The target is a bacterial nucleotidyltransferase: MGHLGVREKKLKAFLARVNERFPLERAILFGSRARGDELKDSDYDLILVSPAFFGLGFSQRVGEVLKLWDLEVGVEPLCYTPEEFEERSRKITIVAESLREGRQVWPD

The starting Fv, with VH and VL each numbered sequentially: VH: QVQLVQSGAEVKKPGASVKVSCKGSGYTFTNELLHWVRQAPGQRLEWIGEILLQAGFAYYNQKFKGRVTLTVDISASTAYMELSSLRSEDTAVYYCARFDDYGSIPTYLDVWGQGTLVTVSS VL: DVVMTQSPLSLPVTPGEPASISCRSSQSLLHSKGYNLLNWYLQKPGQSPQLLIYGASNRASGVPDRFSGSGSGTDFTLKISRVEAEDVGVYYCMQVYKTPFTFGQGTKVEIK

Predicted structure:
């Protein structure tokens, strides 16, 4: 059940590349592309959860992940360790709100 | 008119601790990073660390790890830098500066606090 | 750590004349997506640093167009086409490619 569009196949290939470098516990697509109200050029909004982000500065995590991105539109990755993600998901935050409207894209 | 307003100057003896505050106004502490930078007299700027404001998790320049603690009080829109076991070479102006949007490139610090002079003298 | 080296460290200028400041990094700051993660700041006497240029060549909001940035990879330049009295201060380049983020030594620009 489930045809994956070309967009979703490209996203999953990106997530596999991320997983090779930063083993992913999960990834969540949120924002306009999760809701289906995106503009043609809208960025992908992603939450990426990996224990391998531990010991890296937050700005550096983003930079490393963006090296792996090869789709035509941009991405805004929020890169958390599992502990950081658990803390943010428990609070009333933009992450908690996004999780209610987002969808898990890793694992599938 | 986003602003960062820091606490006033401090004079400390070696071995003491100092806690500098940085209060944000004109925006809500949301999905953004706050950075701390210092400048000793006649020296270059030196990066201390960053804190992810909503989560309260910090990453430190290894040079300061073990002596510096970054914290945040979201309800007060105020971040703190505490530096312990002070030495005379910690005499510097300490700045907070915000990162415009976490998760974006290019990266830059667009709003800086006015600076807090910490003098460590015996 | 990434080492940032500025030259000159002192730059006396006559008002109305151009100024040029060099910044070199110990490794490439060019991100694979084509951004150079190098920023320029001005610290005027008695003030905190203010952003002039981000991404090597983009002027920050409110910065006069007499300021321009160029370069890529390891070599970067800040130019002031016509120095004004208000431009005095210390100019810093800053790499934001990898933590710990690092600054150049600074270039003190002053009126002679």
């Amino acid at each position: 059940m489930g045809h994956l569009g070309v967009r979703e196949k490209k996203l999953k290939a990106f997530l596999a590349r991320v997983n090779e470098r930063f083993p992913l516990e999960r990834a969540i697509l949120f924002g306009s592309r999760a809701r289906g109200d995106e503009l043609k050029d809208s960025d992908y909004d992603l939450i990426l959860v990996s224990p391998a982000f531990f010991g890296l500065g937050f700005s550096q995590r983003v930079g490393e992940v963006l090296k792996l991105w090869d789709l035509e539109v941009g991405v805004e990755p929020l890169c958390y360790t599992p502990e950081e993600f658990e803390e943010r998901s428990r609070k009333i935050t933009i992450v908690a709100e996004s999780l209610r409207e987002g969808r898990q894209v890793w694992p599938d | 008119q986003v602003q960062l307003v820091q606490s006033g100057a401090e004079v400390k003896k070696p071995g003491a601790s100092v806690k500098v505050s940085c209060k944000g106004s004109g925006y809500t502490f949301t999905n953004e990073l706050l950075h701390w930078v210092r400048q000793a007299p006649g020296q270059r700027l030196e990066w201390i660390g960053e804190i992810l404001l909503q989560a309260g998790f910090a990453y430190y320049n290894q040079k300061f790890k073990g002596r510096v603690t970054l914290t945040v009080d979201i309800s007060a829109s105020t971040a703190y830098m505490e530096l312990s076991s002070l030495r005379s070479e910690d005499t510097a102006v300490y700045y907070c500066a915000r990162f415009d949007d976490y998760g974006s490139i290019p990266t830059y610090l667009d709003v800086w606090g006015q600076g807090t002079l910490v003098t460590v003298s015996s | 750590d990434v080492v940032m080296t500025q030259s000159p460290l002192s730059l006396p200028v006559t008002p109305g004349e151009p100024a040029s400041i060099s910044c070199r990094s110990s490794q490439s700051l060019l991100h694979s997506k084509g951004y150079n993660l190098l920023n320029w700041y001005l610290q005027k006497p008695g003030q905190s640093p203010q952003l002039l240029i981000y991404g090597a060549s983009n002027r920050a909001s409110g910065v006069p167009d007499r300021f321009s940035g160029s370069g890529s990879g390891t070599d970067f330049t800040l130019k002031i086409s016509r120095v004004e009295a208000e431009d005095v201060g210390v100019y810093y380049c800053m790499q934001v490619y990898k933590t710990p983020f690092t600054f150049g030594q600074g270039t003190k620009v002053e009126i002679k």

Every structure and binding outcome here is computed rather than measured.

## Variant 1: VH Y59M

With VH Y59M, the predicted complex seems more loosely bound than the starting one, which remains the incumbent. In CDR-H2, Tyr59 lies against the target's Gly55, Leu56 and Gly57 and hydrogen-bonds to the Gly55 backbone. The variant has no reliable modelled placement, but a flat ring plausibly suits this glycine-rich loop better than flexible methionine, which also lacks the hydroxyl.

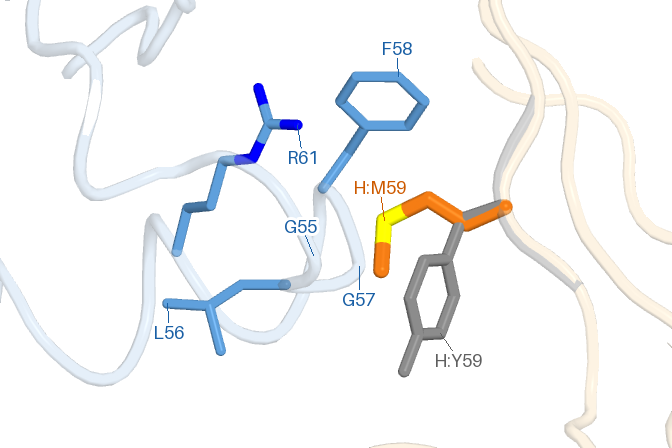
VH Y59M overlaid on the incumbent complex near target Gly55 to Phe58, with the old side chain gray, the new one orange and target residues blue. Throughout, dashed lines are the polar contacts of just the one model drawn; only those that persist from model to model count as bonds in the text.

## Variant 2: VH L33I

Predicted affinity after VH L33I is reduced, so the swap is dropped. Leu33 in CDR-H1 rests against target Phe58, while the contacts of Ile33 are uncertain. Both are hydrophobic, which suggests a problem of shape: isoleucine branches closer to the backbone.

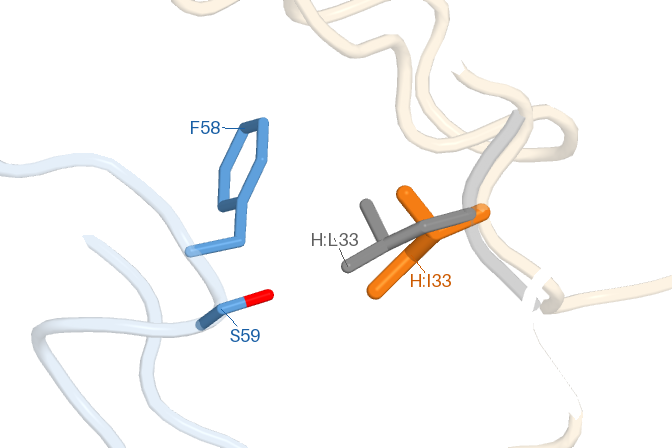
VH L33I overlaid on the incumbent complex, beside target Phe58 and Ser59.

## Variant 3: VH F99L

The VH F99L variant shows improved predicted binding and becomes the incumbent. This CDR-H3 position only grazes target Ser59 with either side chain, so its own contacts do not explain the gain. New contacts appear elsewhere: VH Gln54 with target Thr93, VL His31 with target Gly63, and VL Lys33 with target Leu66. The smaller leucine may let the surrounding loops settle closer.

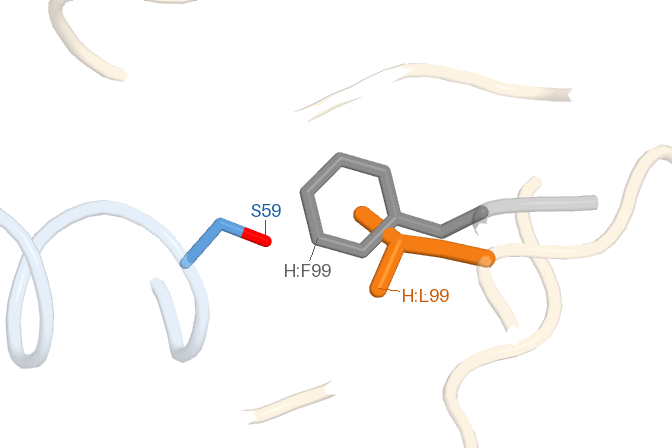
VH F99L beside target Ser59.

## Variant 4: VH L52F, F57L and Y59W

The affinity predicted for VH L52F, F57L and Y59W trails the incumbent's by a wide margin. In the incumbent's CDR-H2, Leu52 touches target Phe58 and Tyr80, Phe57 meets target Glu83, Glu84 and Glu87, and Tyr59 covers target Gly55 to Phe58. The new arrangement is unresolved. Two larger rings could crowd Phe58, but no single swap can be blamed.

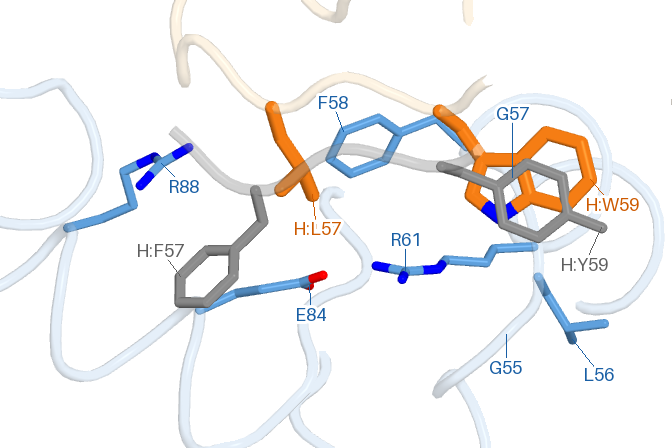
VH Y59W and F57L near target Gly55 to Phe58, Glu84 and Arg88.

## Variant 5: VH D100Y

Carrying VH D100Y, the binder is expected to bind about as strongly as the incumbent, and Asp100 stays. Neither side chain makes a lasting target contact from this CDR-H3 position, which probably explains why trading a charge for a ring matters so little.

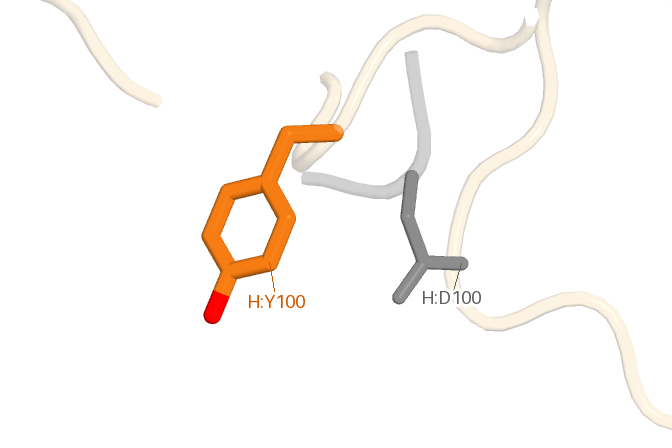
VH D100Y, with no target residue near enough to draw.

## Variant 6: VH N31H and L99G, VL K33D

With VH N31H and L99G plus VL K33D, the modelled complex seems far more loosely bound. In the incumbent, VH Asn31 touches target Ile94, and VL Lys33 in CDR-L1 lies against target Leu66 and Trp69, hydrogen-bonding to the Trp69 backbone. No dependable structure emerges for the variant. Aspartate cannot replace lysine as a hydrogen-bond donor, and glycine may loosen the base of CDR-H3, so either could contribute.

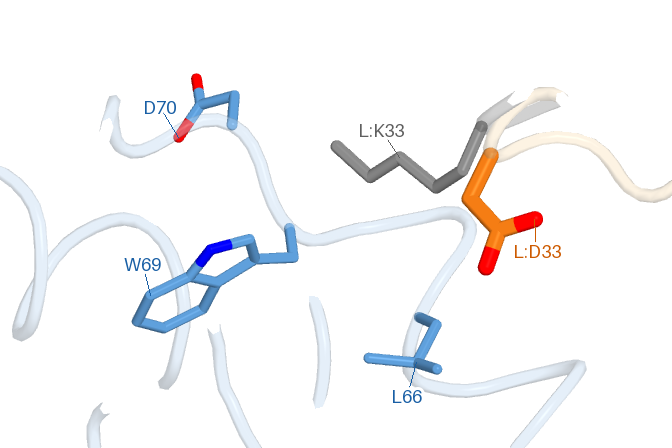
VL K33D overlaid on the incumbent complex, near target Leu66, Trp69 and Asp70.

## Variant 7: VH F57L, Y59D and L99I

Computed affinity after VH F57L, Y59D and L99I is sharply reduced, and the binder's placement becomes uncertain. The swaps remove both rings covering the target's Gly55 loop and Glu84 helix, and also alter Leu99, which hardly reaches the target. Lost aromatic surface is a reasonable explanation, though the three effects cannot be separated.

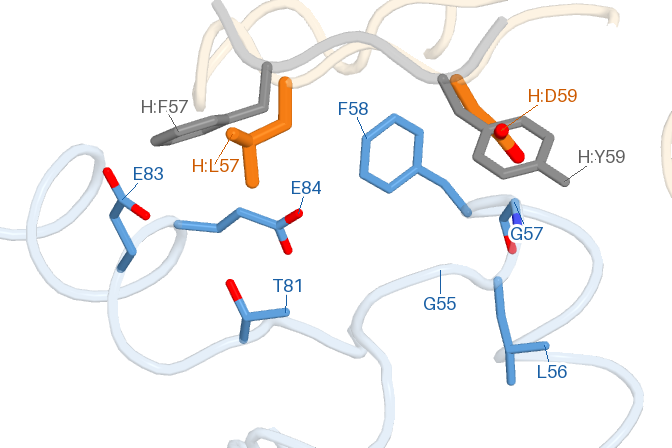
VH F57L and Y59D overlaid on the incumbent complex, near target Gly55 to Phe58, Glu83 and Glu84.

## Variant 8: VH Y102K and I105T, VL H31S

The variant with VH Y102K and I105T plus VL H31S shows much weaker predicted binding. VH Tyr102 had nestled among target Phe58, Val62 and Leu78 and hydrogen-bonded to the Cys79 backbone. VH Ile105 and VL His31 both met target Leu66, with the histidine also bonding to the Gly63 backbone. The new contacts are unknown, but charged or small polar side chains seem poor cover for this largely hydrophobic surface.

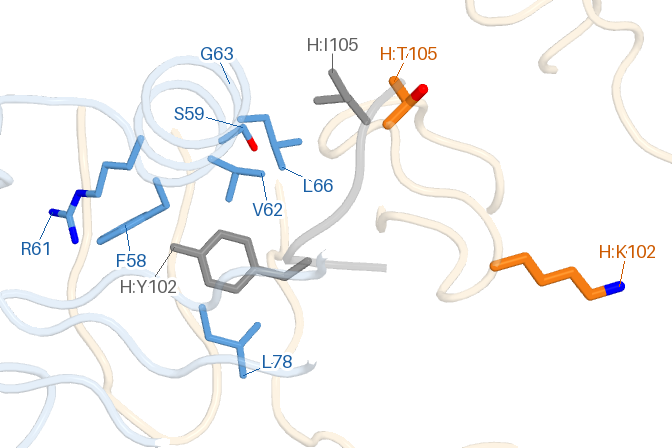
VH Y102K and I105T overlaid on the incumbent complex, near target Phe58, Val62, Leu66 and Leu78.

## Variant 9: VH H35Y, D101P and G103R

The affinity expected from VH H35Y, D101P and G103R trails that of the incumbent. Beforehand, His35 just brushes target Ser59, Asp101 sits near the like-charged target Glu76, and Gly103 skims target Val62 and Val75 to Pro77. Removing an acid and adding arginine looks electrostatically attractive, yet no clear binding mode results. Proline's rigidity or the added bulk may outweigh any benefit.

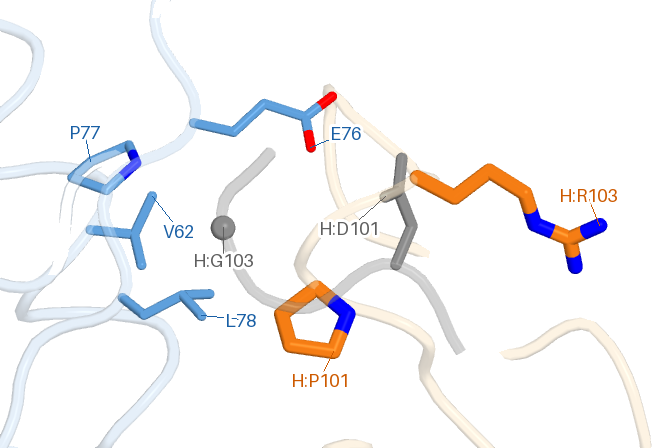
VH D101P and G103R overlaid on the incumbent complex, near target Val62 and Glu76 to Leu78.

## Variant 10: VH N31S, Y59T and Y102R

Given VH N31S, Y59T and Y102R, the binder is predicted to bind far more weakly than the incumbent. Asn31 had touched target Ile94, and both tyrosines had contacted target Phe58. Their replacements cannot be located reliably, but losing both rings around that hydrophobic residue is a likely cost.

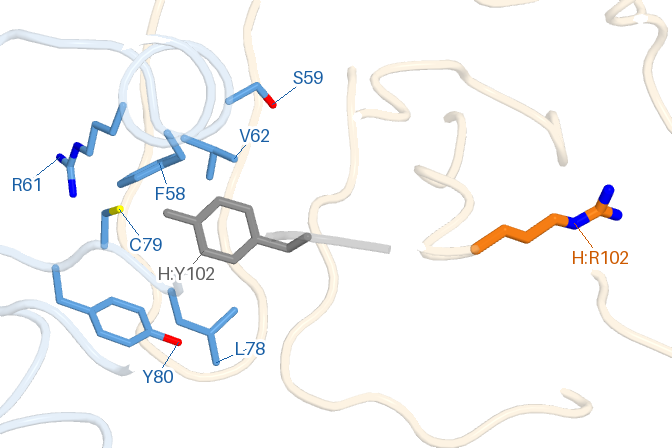
VH Y102R overlaid on the incumbent complex, near target Phe58, Val62, Leu78 and Cys79.

## Variant 11: VH D101G, G103L and P106I

With VH D101G, G103L and P106I, the predicted complex seems far more tightly bound. All three CDR-H3 swaps join F99L in the new incumbent. Gly101 makes no steady contact but removes the negative charge near target Glu76. Leu103 now lies against target Glu76 and Leu78, on a strand that glycine scarcely reached. Ile106, like the proline before it, has no persistent target partner.

Elsewhere, VH Phe57 gains contact with target Arg88, VH Tyr102 reaches target Ser59, and VH Tyr59 recovers its hydrogen bond to the target's Gly55 backbone. VH Leu52 loses target Tyr80, and VH Gln54 loses target Arg88 and Thr93. Less repulsion and better packing plausibly explain the gain, but the credit belongs to the set.

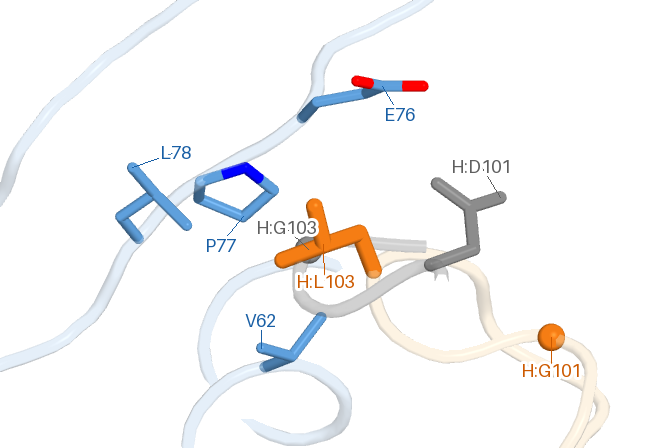
VH G103L and D101G near target Val62, Glu76, Pro77 and Leu78.

## Variant 12: VH L52D, VL S32A and Y97K

Predicted affinity after VH L52D with VL S32A and Y97K is greatly reduced. VH Asp52 forms a salt bridge with target Arg88 but gives up leucine's contact with target Phe58. VL Ala32 meets target Lys67 more fully than serine did, while VL Lys97 in CDR-L3 replaces a hydrogen bond to Lys67 with a nearby like charge.

VH Tyr59 also loses target Phe58, and VH Tyr102 loses target Val62. The salt bridge and new contacts at target Thr93 and Ile94 apparently cannot make up for the repulsion and lost packing.

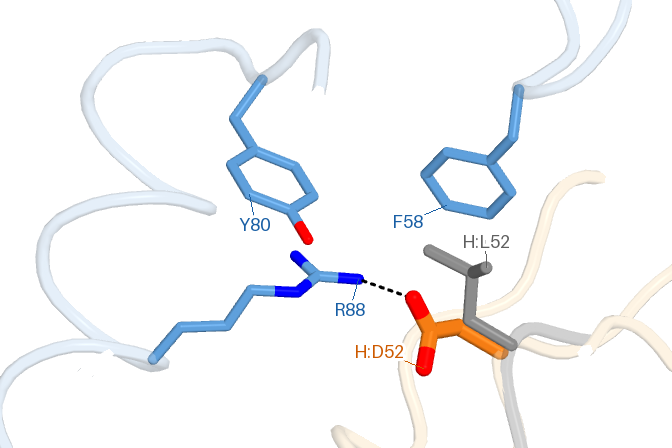
VH L52D near target Phe58, Tyr80 and Arg88.

## Variant 13: VH Y59W and Y102G, VL S32K

The variant combining VH Y59W and Y102G with VL S32K shows much poorer computed binding, with no trustworthy geometry. Glycine deletes the ring that met target Phe58, Ser59 and Val62. Tryptophan changes the fit against the target's Gly55 loop, and lysine adds positive charge where serine grazed target Lys67. Any of these could hurt.

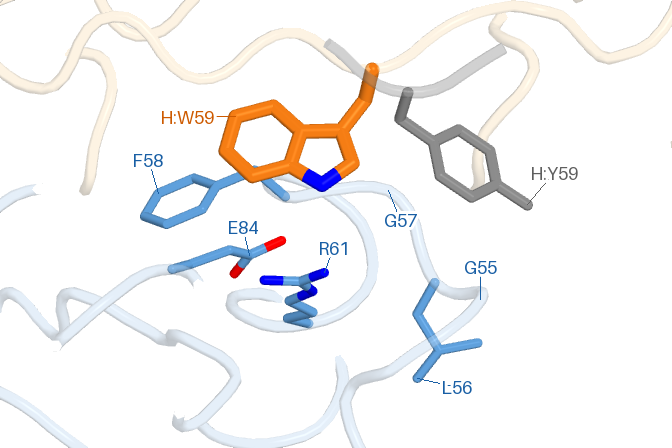
VH Y59W near target Gly55 to Phe58, Arg61 and Glu84.

## Variant 14: VH A55D, S104W and I105W

The modelled affinity with VH A55D, S104W and I105W falls far short of the incumbent's. Ala55 had touched target Arg88, Ser104 had skimmed target Val62 and Leu66, and Ile105 had rested on Leu66. Aspartate could in principle pair with Arg88, but the structure is too uncertain to say. Two adjacent tryptophans may simply be too large beside that helix.

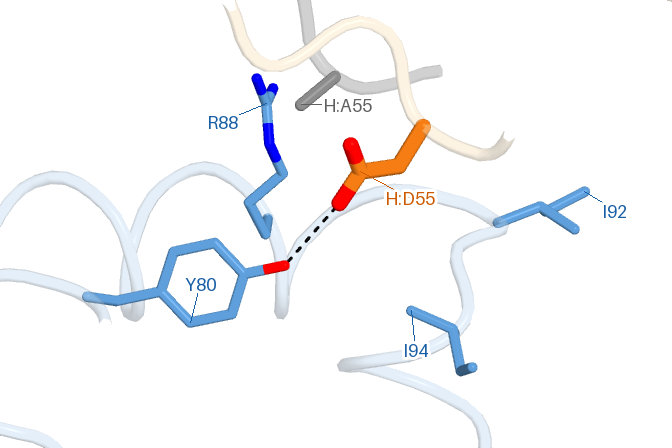
VH A55D near target Tyr80, Arg88, Ile92 and Ile94.

## Variant 15: VH F57H and Y59T, VL Y97H

With VH F57H and Y59T plus VL Y97H, the binder is expected to bind far more weakly than the incumbent. VH Phe57 had spanned target Phe58, Glu84, Glu87 and Arg88, while VH Tyr59 and VL Tyr97 hydrogen-bonded to target Gly55 and Lys67, respectively. The smaller replacements have no well-defined contacts and may lack the reach to do the same jobs.

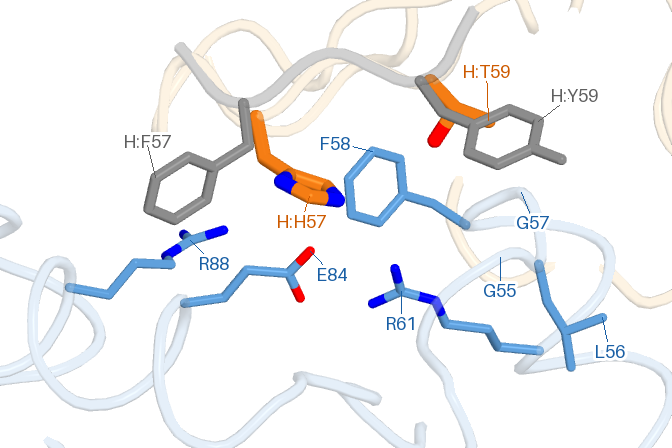
VH Y59T and F57H overlaid on the incumbent complex, near target Gly55 to Phe58, Glu84 and Arg88.

## Variant 16: VH Y102L

With VH Y102L, the predicted complex seems far more loosely bound, so Tyr102 stays. Its ring contacts target Phe58, Ser59 and Val62, whereas the leucine variant finds no convincing fit. This swap isolates the position and suggests that hydrophobicity alone is not enough: tyrosine's size, flat shape or hydroxyl probably matters.

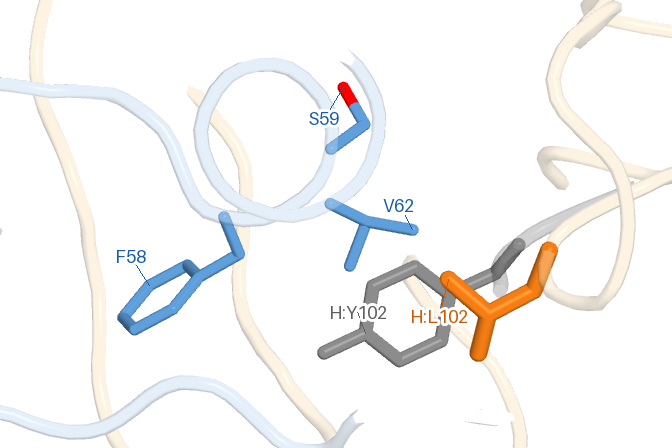
VH Y102L overlaid on the incumbent complex, beside target Phe58, Ser59 and Val62.

## What the predictions favor

The best design carries VH F99L, D101G, G103L and P106I, and is predicted to bind far better than the start: VH: QVQLVQSGAEVKKPGASVKVSCKGSGYTFTNELLHWVRQAPGQRLEWIGEILLQAGFAYYNQKFKGRVTLTVDISASTAYMELSSLRSEDTAVYYCARLDGYLSIITYLDVWGQGTLVTVSS VL: DVVMTQSPLSLPVTPGEPASISCRSSQSLLHSKGYNLLNWYLQKPGQSPQLLIYGASNRASGVPDRFSGSGSGTDFTLKISRVEAEDVGVYYCMQVYKTPFTFGQGTKVEIK

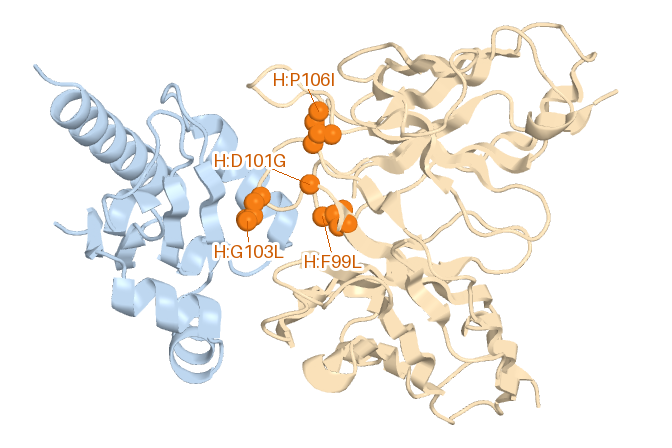
The final complex, with the target pale blue, the binder pale orange and side chains that differ from the start as orange spheres.

The predictions favor a close hydrophobic and aromatic fit around target Phe58, built from VH Leu33, Leu52, Phe57, Tyr59 and Tyr102, with VH Glu50 hydrogen-bonding to its backbone. Single swaps support leucine at VH 33 and tyrosine at VH 59 and 102, as well as leucine over phenylalanine at VH 99. CDR-H3 also does better with Gly101, Leu103 and Ile106 as a set, which removes an acid near target Glu76 and brings a hydrophobic side chain to target Leu78.

Along the target's Phe58 to Lys67 helix, the favored design keeps VH Ile105 against Leu66. VL supplies polar partners: Thr99 for target Gln60, Tyr97 for target Lys67, and His31 and Lys33 for the target backbone at Gly63 and Trp69.

Above all, the predictions argue against replacing VH Tyr59 or Tyr102. More tentatively, since the evidence comes from combined swaps, they disfavor like charges beside target Glu76 or Lys67, very bulky residues beside target Leu66, and giving up packing on target Phe58 for a salt bridge.